Student: How does a binder grip a helical surface that mixes greasy side chains with charged ones, covering the first kind without stranding the second? The target is acylphosphatase from Digenea, and the binder is a nanobody, numbered sequentially along its chain.

Target: MSRLRKCDFEVFGRVQGVFFRKYASEYARKLDLVGWIKNTENNTVCGTFEGNEESVNLFKKWLTTTGSPKSRIDRCEFSSEKSIAERNFEGFVIRR

Starting nanobody: EVQLVESGGGLVQAGGSLRLSCVASGITIEGDILAWYRQPPGNERDWVATIVDGLTAYADSVKGRFTVSRDNAKNTLYLQMNSLEPEDTATYYCWDRSNKIWGQGTLVTVSS

Predicted starting complex, target first:
């Protein structure tokens, strides 16, 4: 039924120090997504996520419009979006 | 006895509109991840739209033409389908992802 998709992302704005990764990882897990998320040295948040088409599109929407309560999302860039045969991660984790 | 029952399907000409309803019984849908899927003749079931809380997402093929919504008081999920095209012909299914329950489907046929 659903194709598996992979997508890389970077979120720009006030997204560090606002629990963004915590809220994002909780939401990703609710959507049965796997992958990872981390803060960058450029004051952004980046990562990758994989899952069915529904979950991937919901998470893209959350990353673009919602974020954590105290965050301000100025822009979100998605890249390397493609179909995959299987998930390449176990769970969704916060990296350093 | 938990059921999702779709209605509102039918025959419509290209450019027309239909509103599908999915009424839940035996469960309360508030807070659930709810979706519409469709199965075109001879094809696999494809994702159309999802709503969870206040967040909605759509497949690229229907974005801008279809709107998913819910009425928690009526325990009902809706799909407003505008600017219908022959490619939208399919059986449309309601899916409660949180409870893993499918509806029976309602057939939509779009003629040119």
């Amino acid at each position: 039924m659903s194709r598996l998709r992979k997508c890389d992302f970077e979120v720009f704005g006030r997204v560090q120090g606002v629990f963004f990764r915590k809220y994002a990882s909780e939401y990703a897990r609710k959507l049965d997504l796997v992958g990872w998320i981390k803060n960058t040295e450029n004051n952004t948040v980046c990562g990758t996520f994989e899952g069915n088409e529904e979950s991937v599109n919901l998470f893209k929407k959350w990353l673009t419009t919602t974020g954590s309560p105290k965050s301000r999302i100025d822009r979100c860039e998605f890249s390397s979006e493609k179909s995959i045969a299987e998930r390449n991660f176990e769970g969704f984790v916060i990296r350093r | 006895e938990v059921q999702l029952v779709e209605s509102g399907g039918g025959l419509v000409q290209a450019g027309g509109s239909l509103r599908l309803s999915c009424v839940a019984s035996g469960i309360t849908i508030e807070g659930d991840i709810l979706a519409w899927y469709r199965q075109p003749p001879g094809n696999e079931r494809d994702w159309v739209a999802t709503i969870v809380d206040g967040l909605t997402a759509y497949a690229d093929s229907v974005k801008g033409r279809f709107t998913v919504s819910r009425d928690n008081a009526k325990n009902t999920l809706y799909l407003q389908m505008n600017s219908l095209e022959p490619e939208d012909t399919a059986t449309y299914y309601c899916w409660d992802r949180s409870n893993k329950i499918w509806g029976q489907g309602t057939l939509v046929t779009v003629s040119s």

Tutor: It has to match each patch, pairing nonpolar with nonpolar and giving buried charges a partner. Here the target offers Leu31, Leu58 and Trp62 among Lys30, Glu54 and Lys61. Every structure and binding outcome we discuss is computed, not measured. Swaps are always in the nanobody, and each trial is compared with the best design so far, the reference.

Student: The first trial is p.Ile33Arg + p.Val52Leu. Ile33, in CDR1, rests against the target's Lys30, and Val52, in CDR2, against its Leu58.

Tutor: The pair comes out ahead in the prediction and becomes the reference. Arg33 forms a salt bridge with target Glu54, while Leu52 stays on Leu58. The charge pairing or the longer nonpolar side chain could be responsible.

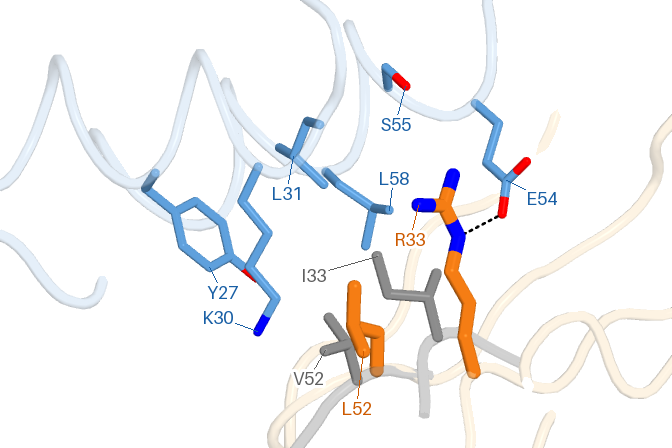
The p.Ile33Arg + p.Val52Leu swaps near target Lys30, Glu54 and Leu58, with old side chains gray, new ones orange and target residues blue. In every panel, a dashed line is a polar contact in that particular model; only those that persist from model to model count as bonds in the text.

Student: What about p.Arg33Lys + p.Thr56Ser? Arg33 has that bridge, and Thr56 in CDR2 makes a backbone hydrogen bond to target Lys61.

Tutor: The prediction is about level, so the reference stands. Lys33 trades the bridge for a hydrogen bond to target Ser55 and contact with Leu58, and Ser56 keeps the backbone bond. Other binder residues pick up Glu54, perhaps compensating.

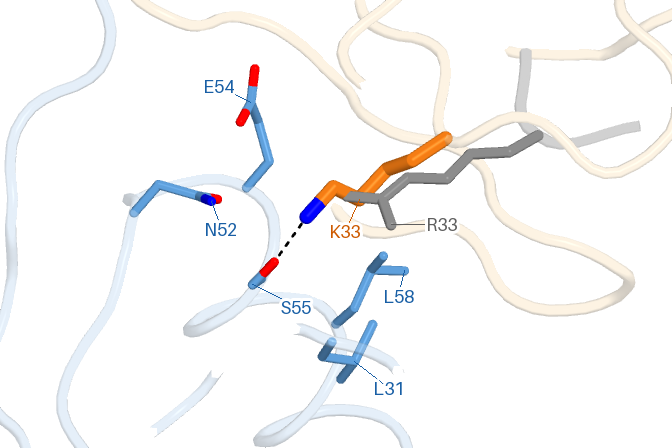
The p.Arg33Lys swap beside target Glu54, Ser55 and Leu58.

Student: Now p.Leu52Gln + p.Leu55Ile, both in CDR2. Leu52 touches the target's Leu58, and Leu55 its Tyr27, Lys61 and Trp62.

Tutor: This is predicted to bind far more weakly. Gln52 finds no lasting partner, and Ile55 retains only Lys61. A polar amide and an earlier branch point probably both cover this greasy patch poorly.

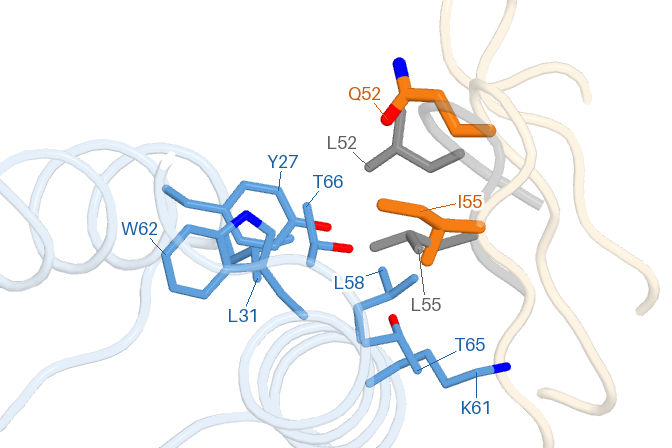
The p.Leu52Gln + p.Leu55Ile swaps near target Tyr27, Leu58 and Trp62.

Student: And p.Asp53Ile + p.Leu55Ala? Asp53 in CDR2 forms a salt bridge with target Lys30, and Leu55 lies against the aromatic patch.

Tutor: It falls far behind in the prediction. Neither new residue holds a steady contact. Isoleucine cannot pair with a charge, and alanine is probably too short to reach the rings.

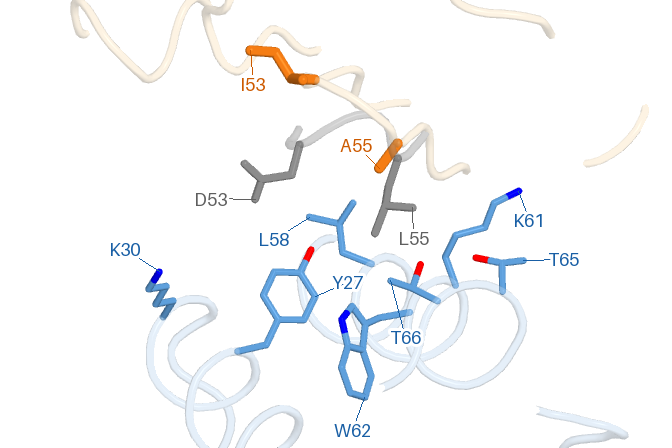
The p.Asp53Ile + p.Leu55Ala swaps near target Lys30 and Trp62.

Student: Take p.Arg33Met + p.Leu55Phe, replacing the arginine bridged to target Glu54 and the leucine against target Trp62.

Tutor: Predicted binding is weaker. Met33 lies along the target's Glu54, Ser55 and Leu58, while Phe55 touches its Leu58, Lys61 and Trp62 but not Tyr27. The lost bridge or the ring's different shape may matter, though plenty of contact remains.

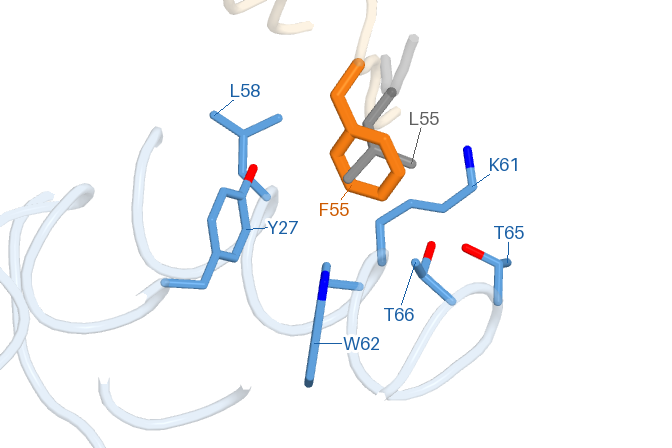
The p.Leu55Phe swap among target Tyr27, Leu58, Lys61 and Trp62.

Student: How does p.Asp53Gly + p.Leu55Lys fare? Asp53 pairs with target Lys30, and Leu55 meets target Tyr27, Lys61 and Trp62.

Tutor: It comes out far behind, and the prediction settles on no reliable binding arrangement. I can only infer that removing an acid and adding a base suits a surface bearing Lys30 and Lys61 badly.

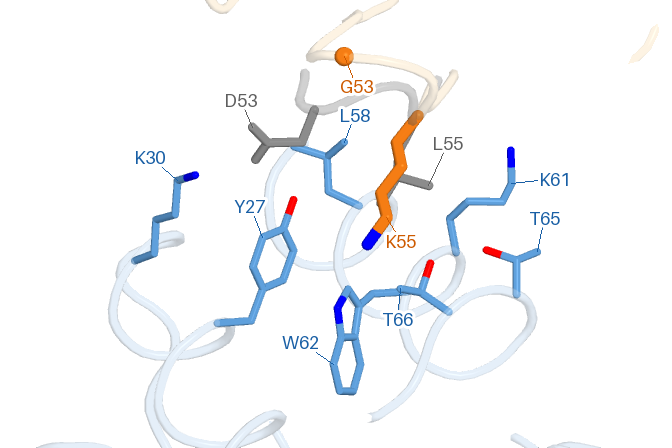
The p.Asp53Gly + p.Leu55Lys variant laid onto the earlier design's pose, near target Lys30, Lys61 and Trp62.

Student: Next is p.Thr50Leu + p.Tyr58Arg, in CDR2. Thr50 hydrogen-bonds to target Glu54 and packs against it and Leu58. The binder's Tyr58 only grazes target Asn57.

Tutor: The model predicts much weaker binding. Leu50 keeps the packing without the hydrogen bond, Arg58 still only grazes, and the binder's Arg33 switches from target Glu54 to Asp32. Leucine's shape may disturb its neighbours, but these contacts don't settle the cause.

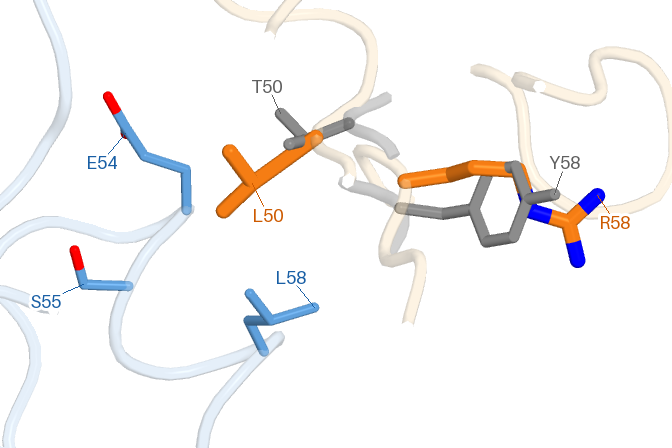
The p.Thr50Leu + p.Tyr58Arg swaps, with target Glu54, Ser55 and Leu58.

Student: Then p.Thr50Val + p.Thr56Gly? Thr50 bonds to target Glu54, and the backbone of Thr56 to target Lys61.

Tutor: This one is predicted to bind more tightly, and becomes the reference. Val50 packs against the target's Glu54 and Leu58, while Gly56 hardly touches Lys61. In the framework, binder Tyr37 bonds to Glu54, and binder Glu44 bridges to target Arg3. Valine keeps threonine's shape, so the hydroxyl seems dispensable, although glycine's flexibility could also contribute.

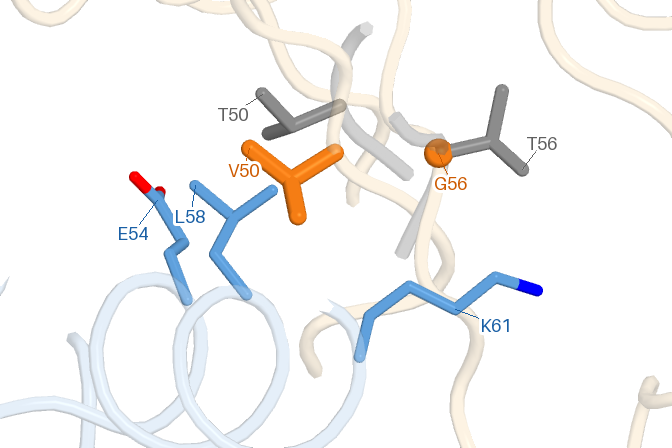
The p.Thr50Val + p.Thr56Gly swaps near target Glu54, Leu58 and Lys61.

Student: Consider p.Asp53Gly + p.Ala57Val. Asp53 pairs with target Lys30, and Ala57 in CDR2 sits against target Asn57.

Tutor: The prediction puts it far behind. Gly53 loses contact, Val57 touches the target's Asn57, Leu58 and Lys61, and the binder shifts, bringing its Asp60 near target Glu53 and Glu81. The missing bridge and that crowding of negative charges plausibly outweigh the added packing.

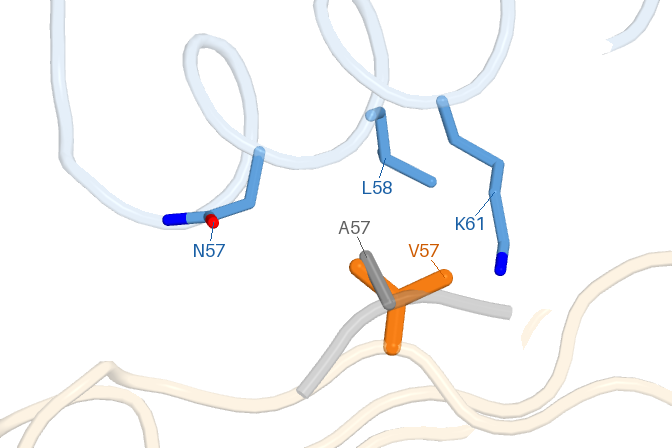
The p.Ala57Val swap beside target Asn57, Leu58 and Lys61.

Student: What of p.Asp53Ile + p.Leu55Val? In this reference, Asp53 still holds target Lys30, and Leu55 rests on target Trp62.

Tutor: Binding is predicted to be far weaker. Ile53 has no stable partner, and Val55 touches Lys61 instead of Trp62. As with Ile55, branching close to the backbone seems to miss the tryptophan.

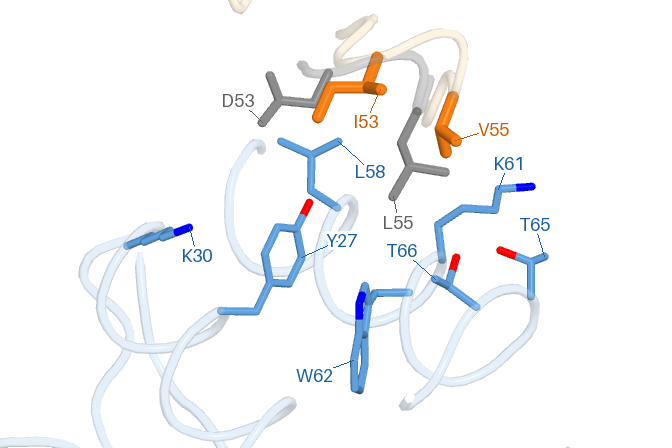
The p.Asp53Ile + p.Leu55Val swaps near target Lys30, Lys61 and Trp62.

Student: Now p.Arg33Ile + p.Arg97Leu. Both arginines bridge to target Glu54. Arg33 also bonds to the target's Ser55, and Arg97, in CDR3, to its Ser2.

Tutor: The variant lands far behind in the prediction. The binder moves, with Ile33 against the target's Lys30 and Leu31, and Leu97 just brushing Leu31. Removing both positive charges probably leaves this acidic region poorly matched.

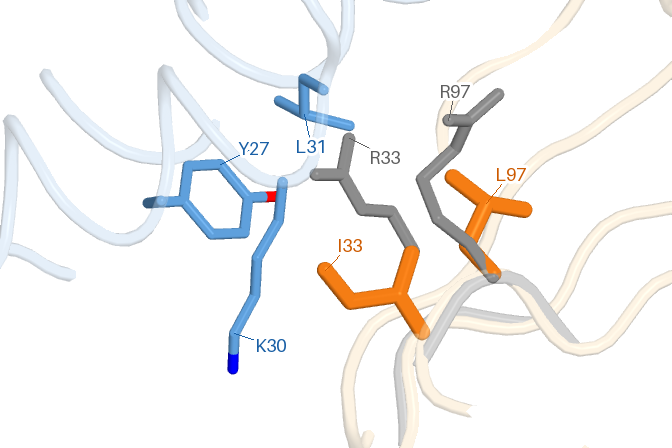
The p.Arg33Ile + p.Arg97Leu swaps near target Tyr27, Lys30 and Leu31, with the old binder laid onto the new pose.

Student: And p.Leu52Ile + p.Asp53Val, where Leu52 touches target Leu58 and Asp53 pairs with target Lys30?

Tutor: That is predicted to bind more weakly. Ile52 preserves the Leu58 contact, but Val53 makes no steady one. The lost salt bridge is the likelier cause, though the swaps aren't separated.

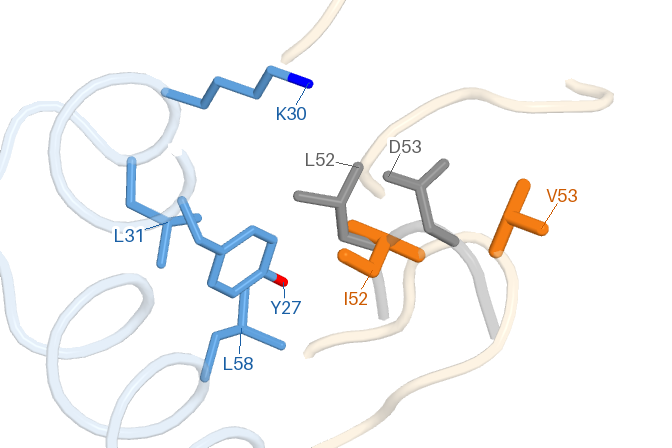
The p.Leu52Ile + p.Asp53Val swaps near target Lys30 and Leu58.

Student: How about p.Ala35Val + p.Leu52Tyr? Ala35 in CDR1 sits against target Glu54, and Leu52 against target Leu58.

Tutor: Predicted binding weakens sharply. Val35 still meets Glu54, and Tyr52 reaches the target's Tyr27, Leu58, Lys61 and Trp62, with a hydrogen bond to Thr66. Yet binder Asp53 loses Lys30. The added bulk may buy new contacts by displacing an existing one.

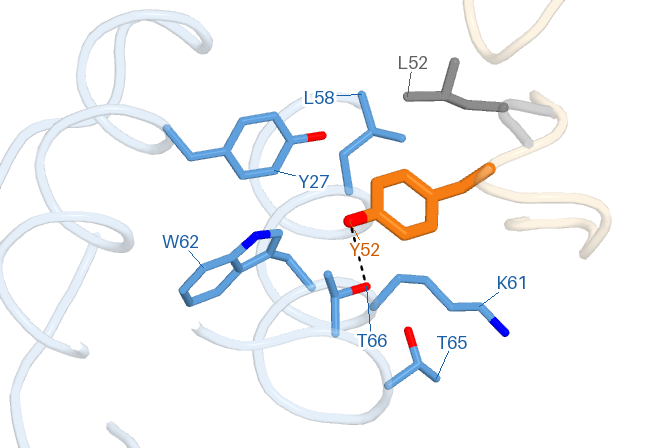
The p.Leu52Tyr swap among target Tyr27, Leu58, Trp62 and Thr66, with the old binder laid onto the new pose.

Student: Next, p.Val50Thr + p.Arg97Leu. Val50 packs against the target's Glu54 and Leu58, and Arg97 engages its Glu54 and Ser2.

Tutor: It comes out behind in the prediction. Thr50 keeps the packing, but Leu97 has no consistent contact, and binder Arg33 loses its bridge too. Glu54 is left without either arginine's charge pairing, which may explain the decline.

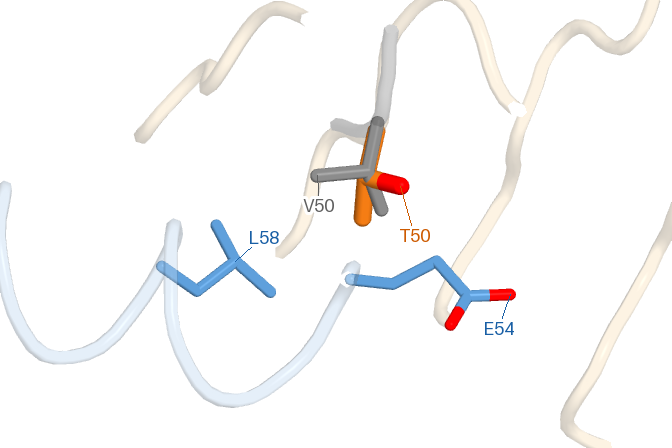
The p.Val50Thr swap beside target Glu54 and Leu58.

Student: What about p.Arg33Val + p.Val50Thr? Arg33 engages the target's Glu54 and Ser55, and Val50 its Glu54 and Leu58.

Tutor: Weaker binding is predicted. Val33 lies against target Lys30 and Leu31, while Thr50 keeps only a glancing touch on its partners. Looser packing at 50 could contribute, as could the lost bridge.

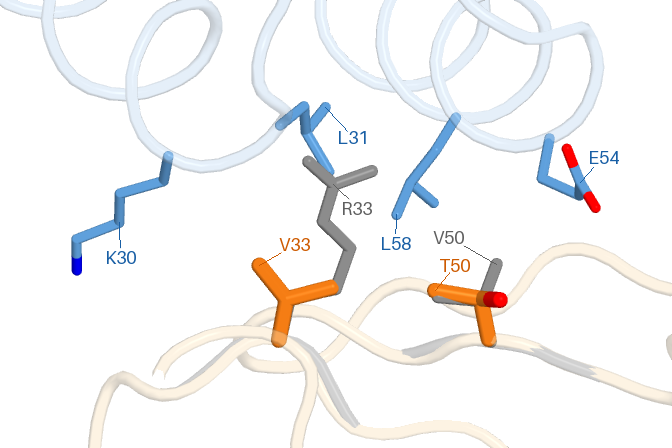
The p.Arg33Val + p.Val50Thr swaps near target Leu31, Glu54 and Leu58, with the old binder laid onto the new pose.

Student: And p.Arg33Leu + p.Val50Ile, replacing that same bridging arginine and the valine on target Glu54 and Leu58?

Tutor: The pair comes out ahead in the prediction and is the new reference. Leu33 packs against target Leu31, and Ile50 keeps both partners. Binder Leu52 moves from Leu58 to Tyr27, and binder Trp47 gains a hydrogen bond to target Glu53. So the bridge from 33 is not essential, perhaps because fuller nonpolar packing replaces it.

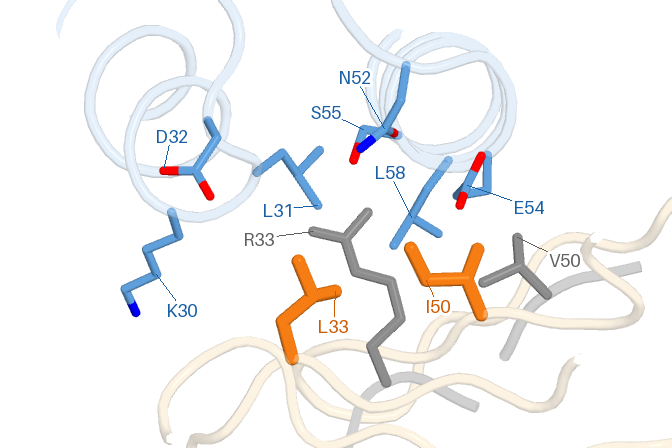
The p.Arg33Leu + p.Val50Ile swaps near target Leu31, Glu54 and Leu58.

Student: Take p.Leu33Ser + p.Ile51Val. Leu33 rests on target Leu31, while Ile51 in CDR2 scarcely reaches target Leu58.

Tutor: This is predicted to bind more weakly. Ser33 only skims the target's Lys30 and Leu31, and Val51 remains marginal. A small polar side chain probably leaves Leu31 uncovered, although the swap at 51 might also affect the loop.

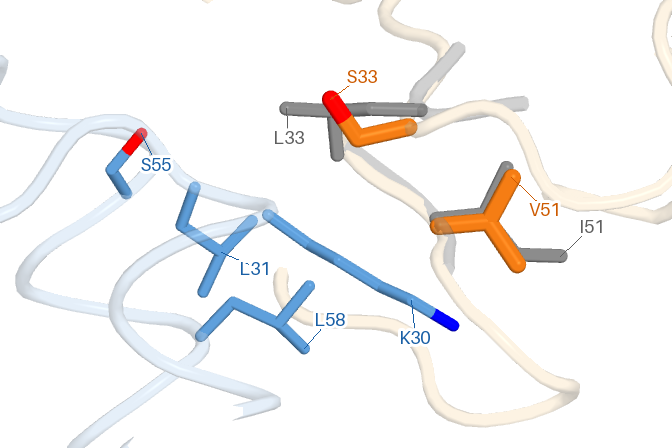
The p.Leu33Ser + p.Ile51Val swaps near target Lys30, Leu31 and Leu58.

Student: Then p.Leu52Val + p.Leu55Met? Leu52 now touches the target's Tyr27, Lys30 and Leu31, with a backbone bond to Tyr27. Leu55 touches its Leu58, Lys61 and Trp62.

Tutor: It drops far behind in the prediction. Val52 touches only Leu58, and binder Leu33 loses Leu31. Met55 keeps leucine's partners and adds Tyr27, so I suspect the shorter side chain at 52, though methionine's flexibility may cost something too.

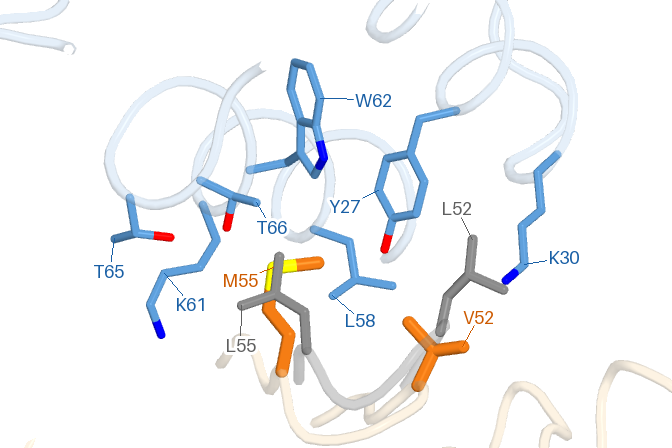
The p.Leu52Val + p.Leu55Met swaps near target Tyr27, Leu58 and Trp62.

Student: What happens with p.Ile50Thr + p.Arg97Leu? Ile50 packs against the target's Glu54 and Leu58, and Arg97 now bridges to its Asp32.

Tutor: Much weaker binding is predicted, with no trustworthy placement of the binder. There are no contacts to interpret, but giving up both nonpolar bulk and a charge pair is a plausible cause.

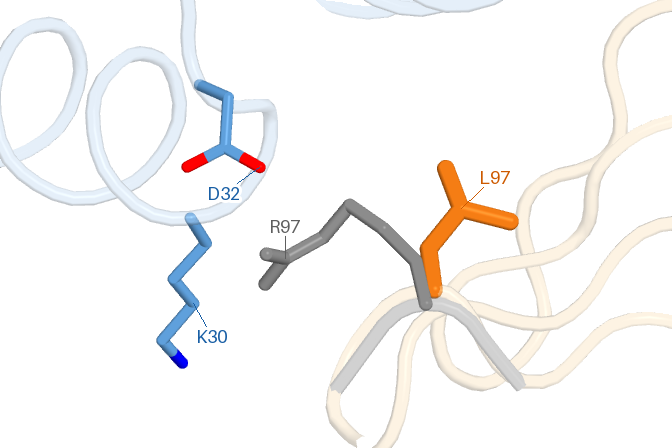
The p.Arg97Leu swap near target Lys30 and Asp32, with the variant laid onto the earlier design's pose.

Student: Which design is best overall?

Tutor: The reference carrying p.Ile33Leu + p.Thr50Ile + p.Val52Leu + p.Thr56Gly relative to the start. It comes out far ahead of the starting nanobody in the prediction, with a confidently modelled interface.

Its sequence: EVQLVESGGGLVQAGGSLRLSCVASGITIEGDLLAWYRQPPGNERDWVAIILDGLGAYADSVKGRFTVSRDNAKNTLYLQMNSLEPEDTATYYCWDRSNKIWGQGTLVTVSS

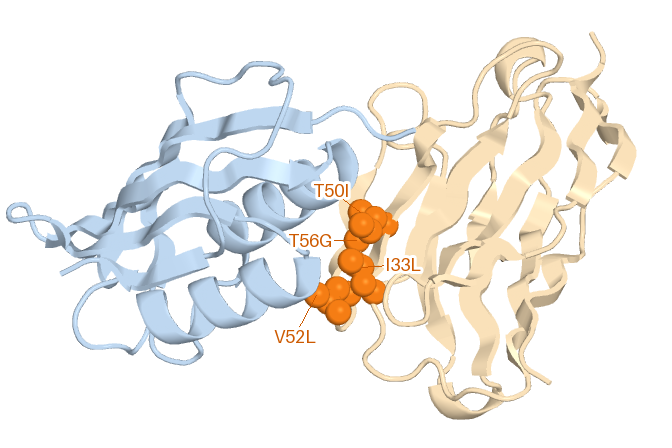
The whole final complex, with the target pale blue, the binder pale orange and side chains that differ from the start as orange spheres.

Student: So what does this target want from a binder?

Tutor: The predictions favor aliphatic packing flanked by matched charges, although paired swaps leave individual credit uncertain. They favor leucine at binder positions 33 and 52, covering the target's Leu31 and Tyr27, and at 55, against its Leu58 and Trp62. Position 50 suits isoleucine or valine over target Glu54 and Leu58. Glycine serves at 56, bonding to target Lys61 through its backbone, beside a small Ala57.

For charges, they favor binder Asp53 opposite target Lys30, and binder Arg97 near target Asp32 or Glu54. The framework contributes too: Tyr37 and Trp47 meet the target's Glu54 and Glu53, Asp46 pairs with its Arg3, and Trp102 rests on its Met1.

The changes to avoid, on these predictions, are removing the charge at 53 or 97, replacing Leu55, putting a polar or bulky residue at 52, and shrinking 33 to serine. Extra contacts alone are a poor guide when they displace existing ones.